# Minibinder mutations against a Rhodobacterales DUF2141 protein

The binder covered a mixed surface on its target, a DUF2141 domain-containing protein from Rhodobacterales: hydrophobic strand residues, helical segments bearing aromatic side chains, and loops rich in charge.

Target sequence: MKTRLLPFPLAAFLTLSAPAFSEGIQLTIEGVRNNAGNVLVLVFDNAKDYEALNYWNAVGYAEISAQTGIVRHNFSALNEGPYAVFLFHDENGDEDLNTRGNHLLEGVGGSGAPNREDDPNFSQASVLPGKVTVGVHYDK

Starting binder, 87 residues: SKKLTKEELYEKAEEIVEELKDDVSKEEIEKFRKATKEVLKKFEDEELIDEKEFFQELLKEMRKNGLNGKFRIFVKREIFRVARENQ

Co-folded model of the target and the binder:
């Protein structure tokens, strides 16, 4: 009988370092045009809440400081799917409709939405856990 | 969410029209105004209407009628803004 692999518990410890970097949605947001305000991200796991933009029922939410070019965020708990992603570059912060000013053409993006005016349904927007890239699109 | 009168909600929809008037046709503006009025009729028995519910119904009506995507973008932004303000 071989009393081999007494270090086998040590190999189990090595695998514990992986979940923080390999789980959930690893979101890359491209095409952010400036560093003003925040990129606001919503993730939904069902069609009803996604299509109604029911913020309170989103399974993922992030407000990420904007920076020109690329912004990244991990939703490490989102391991099932499918998911739909919607995002918005809020350059003015908490501006409401009556204070839009000269930032009227703020950026939008989402999974399954390669163009600014795309309006994918949940099925068209669906992504699985893993690396997800979404572009931000501006009218001007 | 904030509750507004039908007149206040109509004015918020007209602010969207003002933003887009140079980017869309007059026919598209009138379709948007019609959709707005149809949604307000759904709330005709209410003195005050939840702002988020109004814009959610408006987005639904606009999708049903195939309105210009620029109007849909602005309405989506309003839903998100209103939801955040009520946090």

All structures and effects on binding described here were computed predictions, not measurements.

At the start, binder helix 4 supplied most of the interface, reaching target L53, Y55, F86, F88 and D119, among others. From helix 3, Q56 and R63 hydrogen-bonded to the target backbone at A52 and E51. Each step mutated the working design, meaning the best binder so far.

## Step 1: R77N/E85D

The predicted verdict on R77N/E85D was a large gain, and both mutations were kept. In helix 4, R77 had packed against target F88 and salt-bridged to E106, but lay near the target's like-charged R100. The pose shifted, and N77 hydrogen-bonded to the backbone of target N102, L104 and L105, suggesting that a short, neutral amide suited this loop. Position 85 had no stable contact before or after.

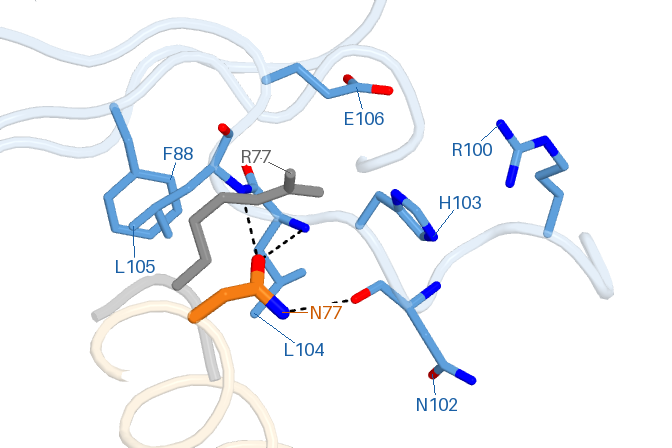
R77N near target R100, N102, L104, L105 and E106, with the old side chain gray, the new one orange and target residues blue. Only one of the repeated predictions is pictured each time, with dashes for its possible hydrogen bonds; a bond that most other predictions lack is treated as absent in the text.

## Step 2: K70T/N77R

With K70T/N77R, predicted binding appeared greatly diminished, and the pair was dropped. These helix 4 mutations removed the lysine that paired with target E117 and the asparagine that held the loop backbone. The variant could not be placed reliably, and this step alone could not separate the two effects.

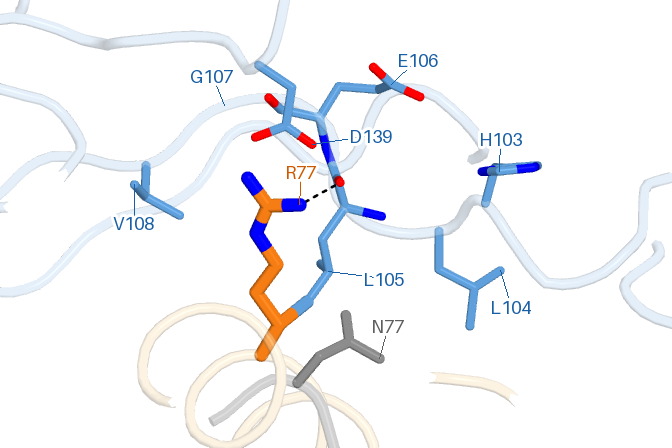
N77R beside target H103, L104, L105 and E106.

## Step 3: K52R

K52R improved predicted binding and joined the working design. Both lysine and arginine at this helix 3 position rested against target W56. Arginine's flat guanidinium group may lie better against an indole ring, but the unchanged contact did not itself explain the gain.

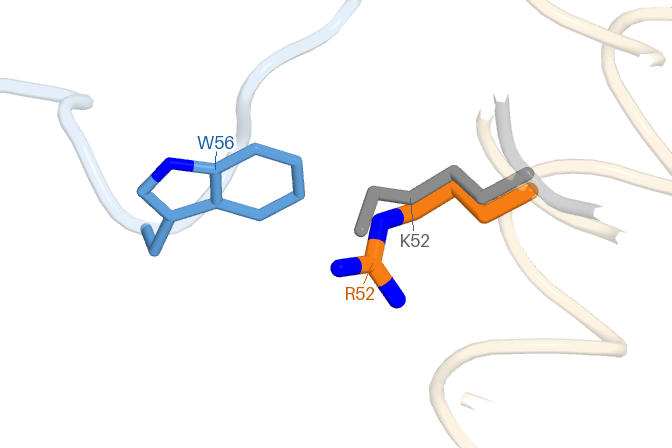
K52R beside target W56.

## Step 4: K76I/I79V

K76I/I79V came out as a large computed loss and was discarded. Both original helix 4 residues had touched target L53, and K76 also formed a salt bridge with target D119. No dependable pose emerged. Losing that charge pair while shortening both side chains plausibly undermined the interface.

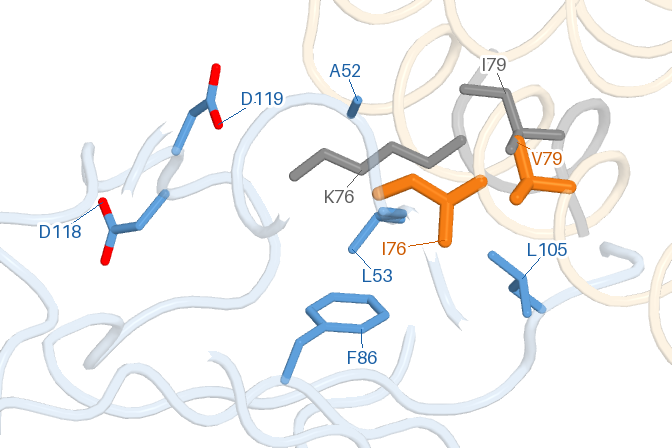
K76I/I79V with target L53, F86 and D119.

## Step 5: N77R

In the presence of N77R alone, modelled binding fell sharply, so N77 stayed. The asparagine's bonds to the target loop gave way to an uncertain binding arrangement. Because binder D85 was still present, this reversal pointed to R77N as the source of the gain in step 1.

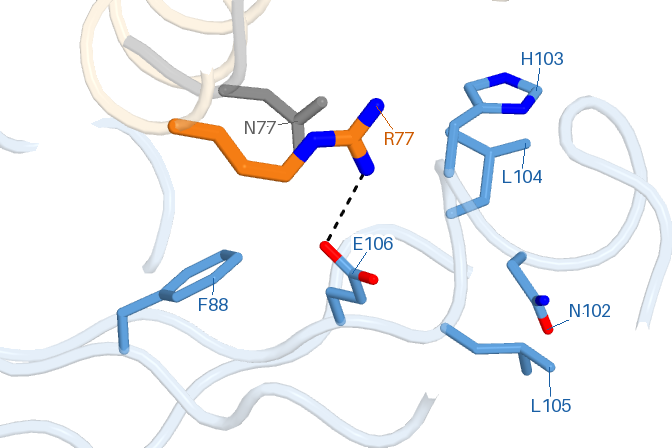
N77R with target F88 and the loop from N102 to E106.

## Step 6: L59I

L59I greatly weakened predicted binding and was rejected. In helix 3, L59 had only grazed target E51 and L53, too little to explain why the variant lacked a reliable pose. Isoleucine branches close to the backbone and may have disturbed the binder's own helix or packing.

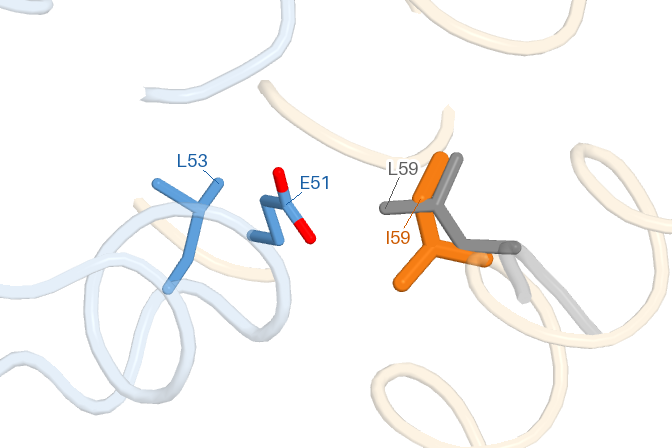
L59I near target E51 and L53.

## Step 7: G69Y/Q87Y

The computed verdict on G69Y/Q87Y was a gain, and both were carried forward. In helix 4, G69 had just brushed target E117, whereas Y69 lay against both R116 and E117. Binder N77 added packing with target L104, while binder I73 lost it with E117. Terminal position 87 made no persistent contact in either form, so the new ring at 69 was the likelier contributor, though it was not added alone.

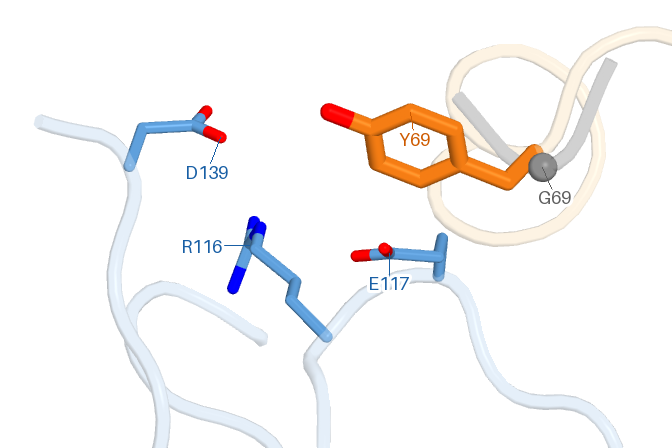
G69Y with target R116, E117 and D139.

## Step 8: Y69K

With Y69K, binding appeared much reduced in the prediction, and tyrosine was retained. The ring that had covered target R116 and E117 was gone, and the complex could not be modelled with confidence. Despite the acidic residues nearby, a flexible positive side chain seemed a poor substitute for aromatic packing.

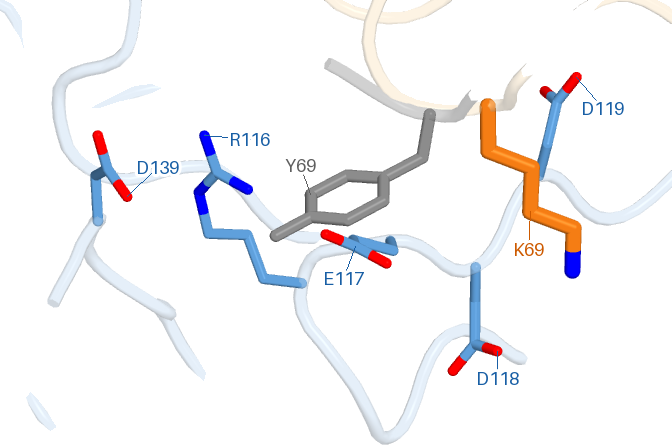
Y69K near target R116, E117, D119 and D139.

## Step 9: N77R

N77R, now on the design carrying Y69 and Y87, severely weakened modelled binding and was not kept. N77 had packed against target L104 and L105 and bonded to their backbone, while arginine only skimmed H103 and L105. Binder I73 and F80 lost contact with target L105 and L53, respectively. New contacts from binder R84 to target L40 and from Y87 to target Y55 evidently did not compensate.

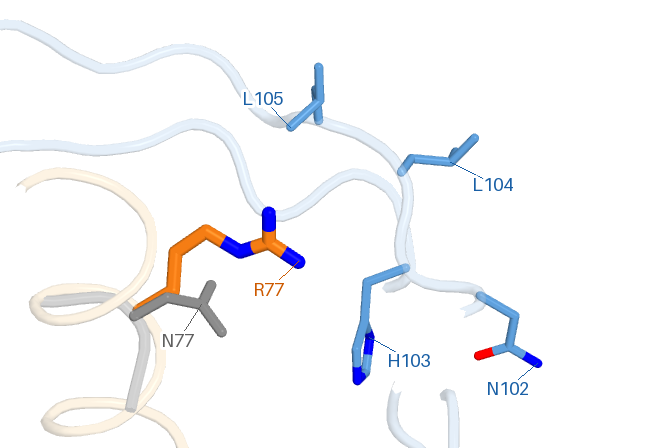
N77R beside target N102, H103, L104 and L105.

## Step 10: F80I

F80I registered as a predicted gain and entered the working design. In helix 4, F80 had contacted target L42, L53, F86 and F88. Isoleucine kept both phenylalanine contacts and exchanged the leucines for Y55. Binder R84 also settled against target Y55, and the backbone of binder A83 gained a hydrogen bond to target W56. A smaller hydrophobe may have let this end of the helix seat better.

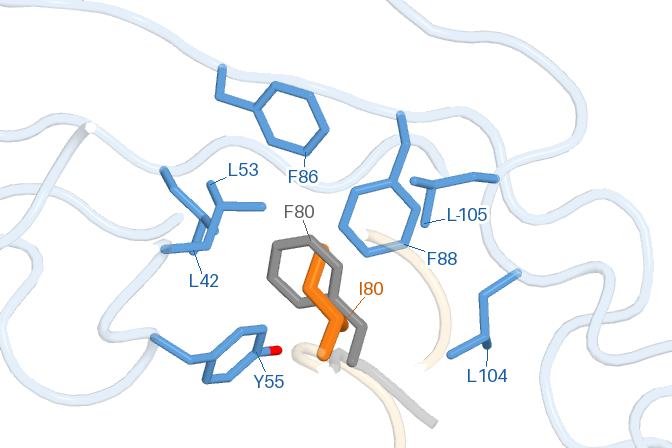
F80I among target L42, L53, Y55, F86 and F88.

## Step 11: Q56I

In the presence of Q56I, computed binding dropped steeply, so glutamine remained. Its hydrogen bonds from helix 3 to target N54 and the A52 backbone were replaced by simple packing on A52. Binder R52 picked up contacts with target L53, N54 and W56, but binder I79, I80 and A83 each lost an interaction. The amide probably helped align the binder as a nonpolar side chain could not.

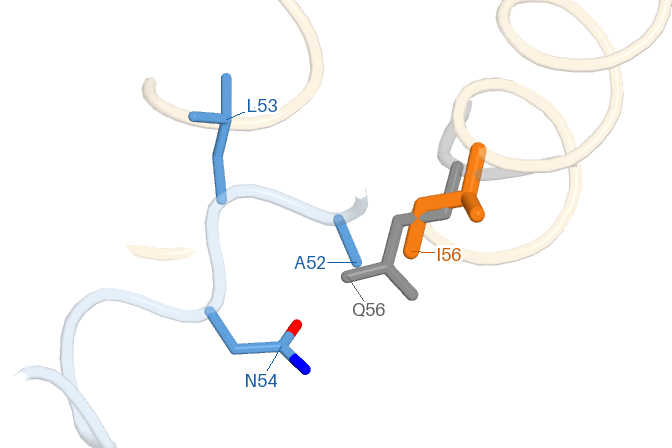
Q56I with target A52, L53 and N54.

## Step 12: E78H/R81L

E78H/R81L weakened predicted binding and was set aside. In helix 4, position 78 had no lasting contact either way. R81 had lightly touched target N102 and L104, whereas L81 packed against F88 and H103 in a shifted pose. Although other contacts formed too, binder I73 and N77 lost their packing on target L105, and I79 left target L53, apparently an unfavorable trade.

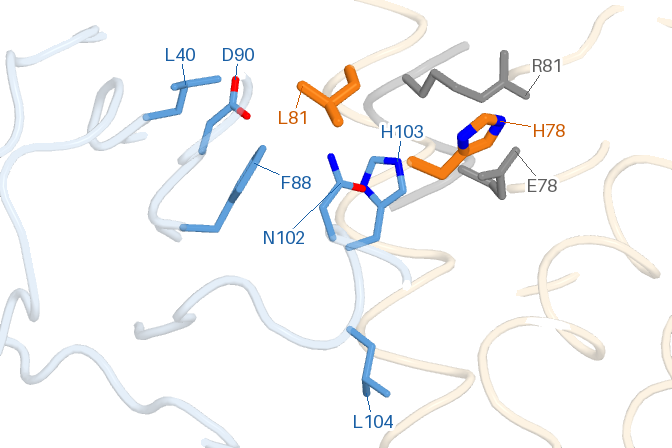
E78H/R81L near target F88, N102, H103 and L104.

## Step 13: Y69R/I73L

The predicted verdict on Y69R/I73L was a heavy loss, and neither was kept. R69 bonded to the target E117 backbone but gave up tyrosine's packing on R116 and the hydrogen bond it had by then formed with D139. L73 retained target L105 and V108 but also lost R116. Binder R72 lost its bond to target E117 and its packing on D119. A looser hold on this loop seemingly outweighed new contacts from binder R84 to target L40 and E63.

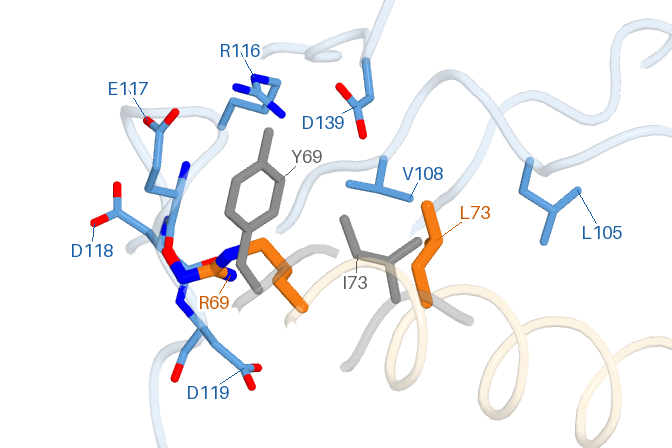
Y69R/I73L with target L105, V108, R116, E117 and D139.

## Step 14: A83M

With A83M, modelled binding appeared diminished, and alanine stayed. Near the end of helix 4, methionine preserved the contact with target Y55 and the backbone bond to W56, and added packing on N54 and W56. Binder N86 also reached W56, but binder I80 lost target F86. The extra bulk may have eased the helix away from the hydrophobic strands.

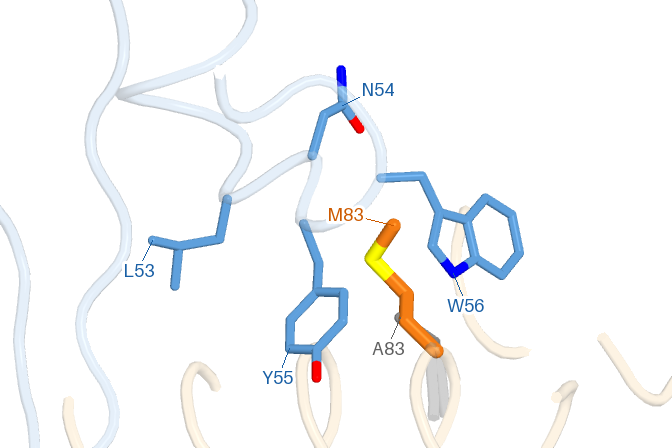
A83M beside target N54, Y55 and W56.

## Step 15: I80L/R84W

I80L/R84W lowered predicted binding and was not adopted. L80 kept target F88 but traded Y55 and F86 for L53, while W84 added target L40 to arginine's contact with Y55. As in step 14, the decline coincided with losing F86, although neither mutation was tested alone.

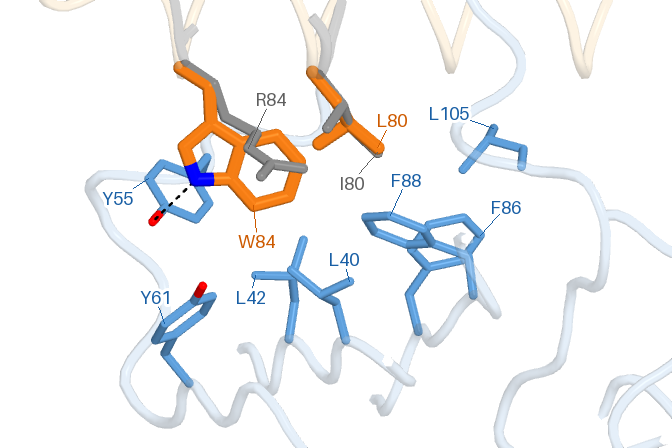
I80L/R84W among target L40, Y55, F86 and F88.

## Step 16: I80E

I80E was computed to be a large loss, leaving the working design unchanged. Isoleucine had nestled against target Y55, F86 and F88, whereas the glutamate variant had no trustworthy placement. Burying a carboxylate among those rings would probably cost too much lost hydration.

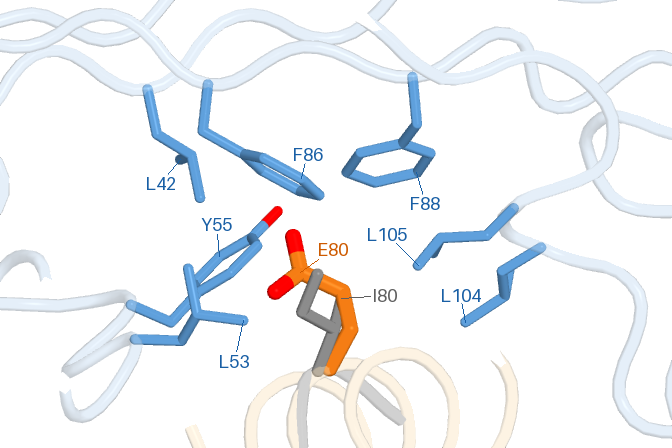
I80E, laid onto the earlier design's pose, near target Y55, F86 and F88.

## Step 17: F74N/A83M

In the presence of F74N/A83M, predicted binding was far weaker, and the pair was discarded. Binder A83 had contacted target Y55 and W56, but F74 in helix 4 had no consistent target partner. The variant gave no reliable pose and fared worse than A83M alone, suggesting that a polar residue at 74 did additional harm, perhaps to the binder's fold.

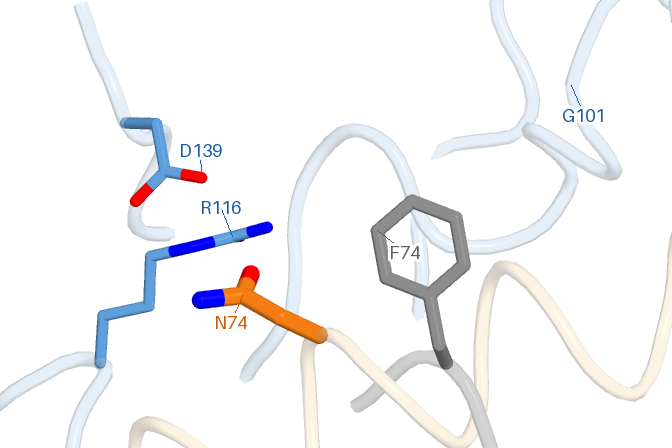
F74N, laid onto the earlier design's pose, with target G101, R116 and D139.

## Step 18: F74L

F74L had essentially no effect on predicted binding, and the working design kept F74. Neither side chain held a stable target contact. Together with step 17, this suggested that hydrophobic character mattered more here than an aromatic ring.

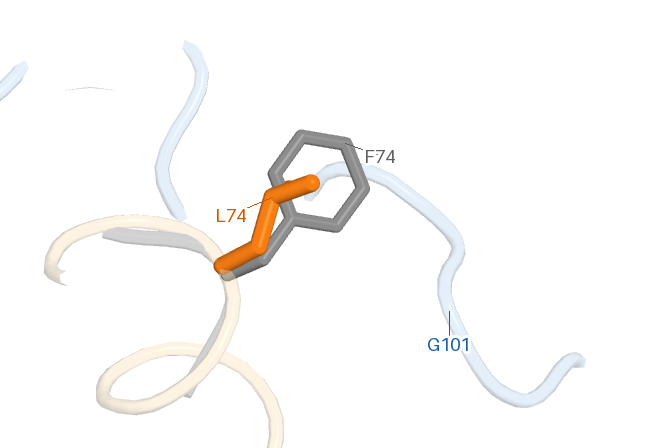
F74L near target G101.

## The final design and what the target favored

The best design overall came from step 10 and carried K52R/G69Y/R77N/F80I/E85D/Q87Y. It was predicted to bind far better than the start, with a confidently modelled interface.

Final sequence: SKKLTKEELYEKAEEIVEELKDDVSKEEIEKFRKATKEVLKKFEDEELIDEREFFQELLKEMRKNGLNYKFRIFVKNEIIRVARDNY

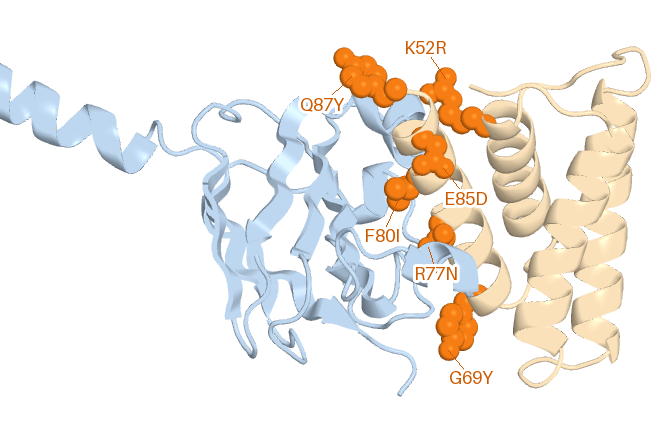
The whole final complex, with the target pale blue, the binder pale orange and side chains that differ from the start as orange spheres.

The predictions favored an interface carried by binder helix 4. The clearest preferences were asparagine at 77 to bond with the backbone of target N102, L104 and L105, a compact hydrophobe such as isoleucine at 80 against target Y55, F86 and F88, and tyrosine at 69 against target R116, E117 and D139. From helix 3, they favored the Q56 amide bonding to target A52 and N54.

Around these, binder R63, R72 and K76 supplied positive charge to target D119, I73 and I79 provided aliphatic packing, and a small alanine at 83 fitted beside target Y55. Arginine at 52 helped when introduced, though its contact with target W56 did not persist.

The predictions disfavored arginine at 77, lysine at 69, negative charge at 80, methionine's bulk at 83, isoleucine at 56 or 59, and probably a polar residue at 74. Added contacts tended not to pay when they displaced those with the target's loops or F86.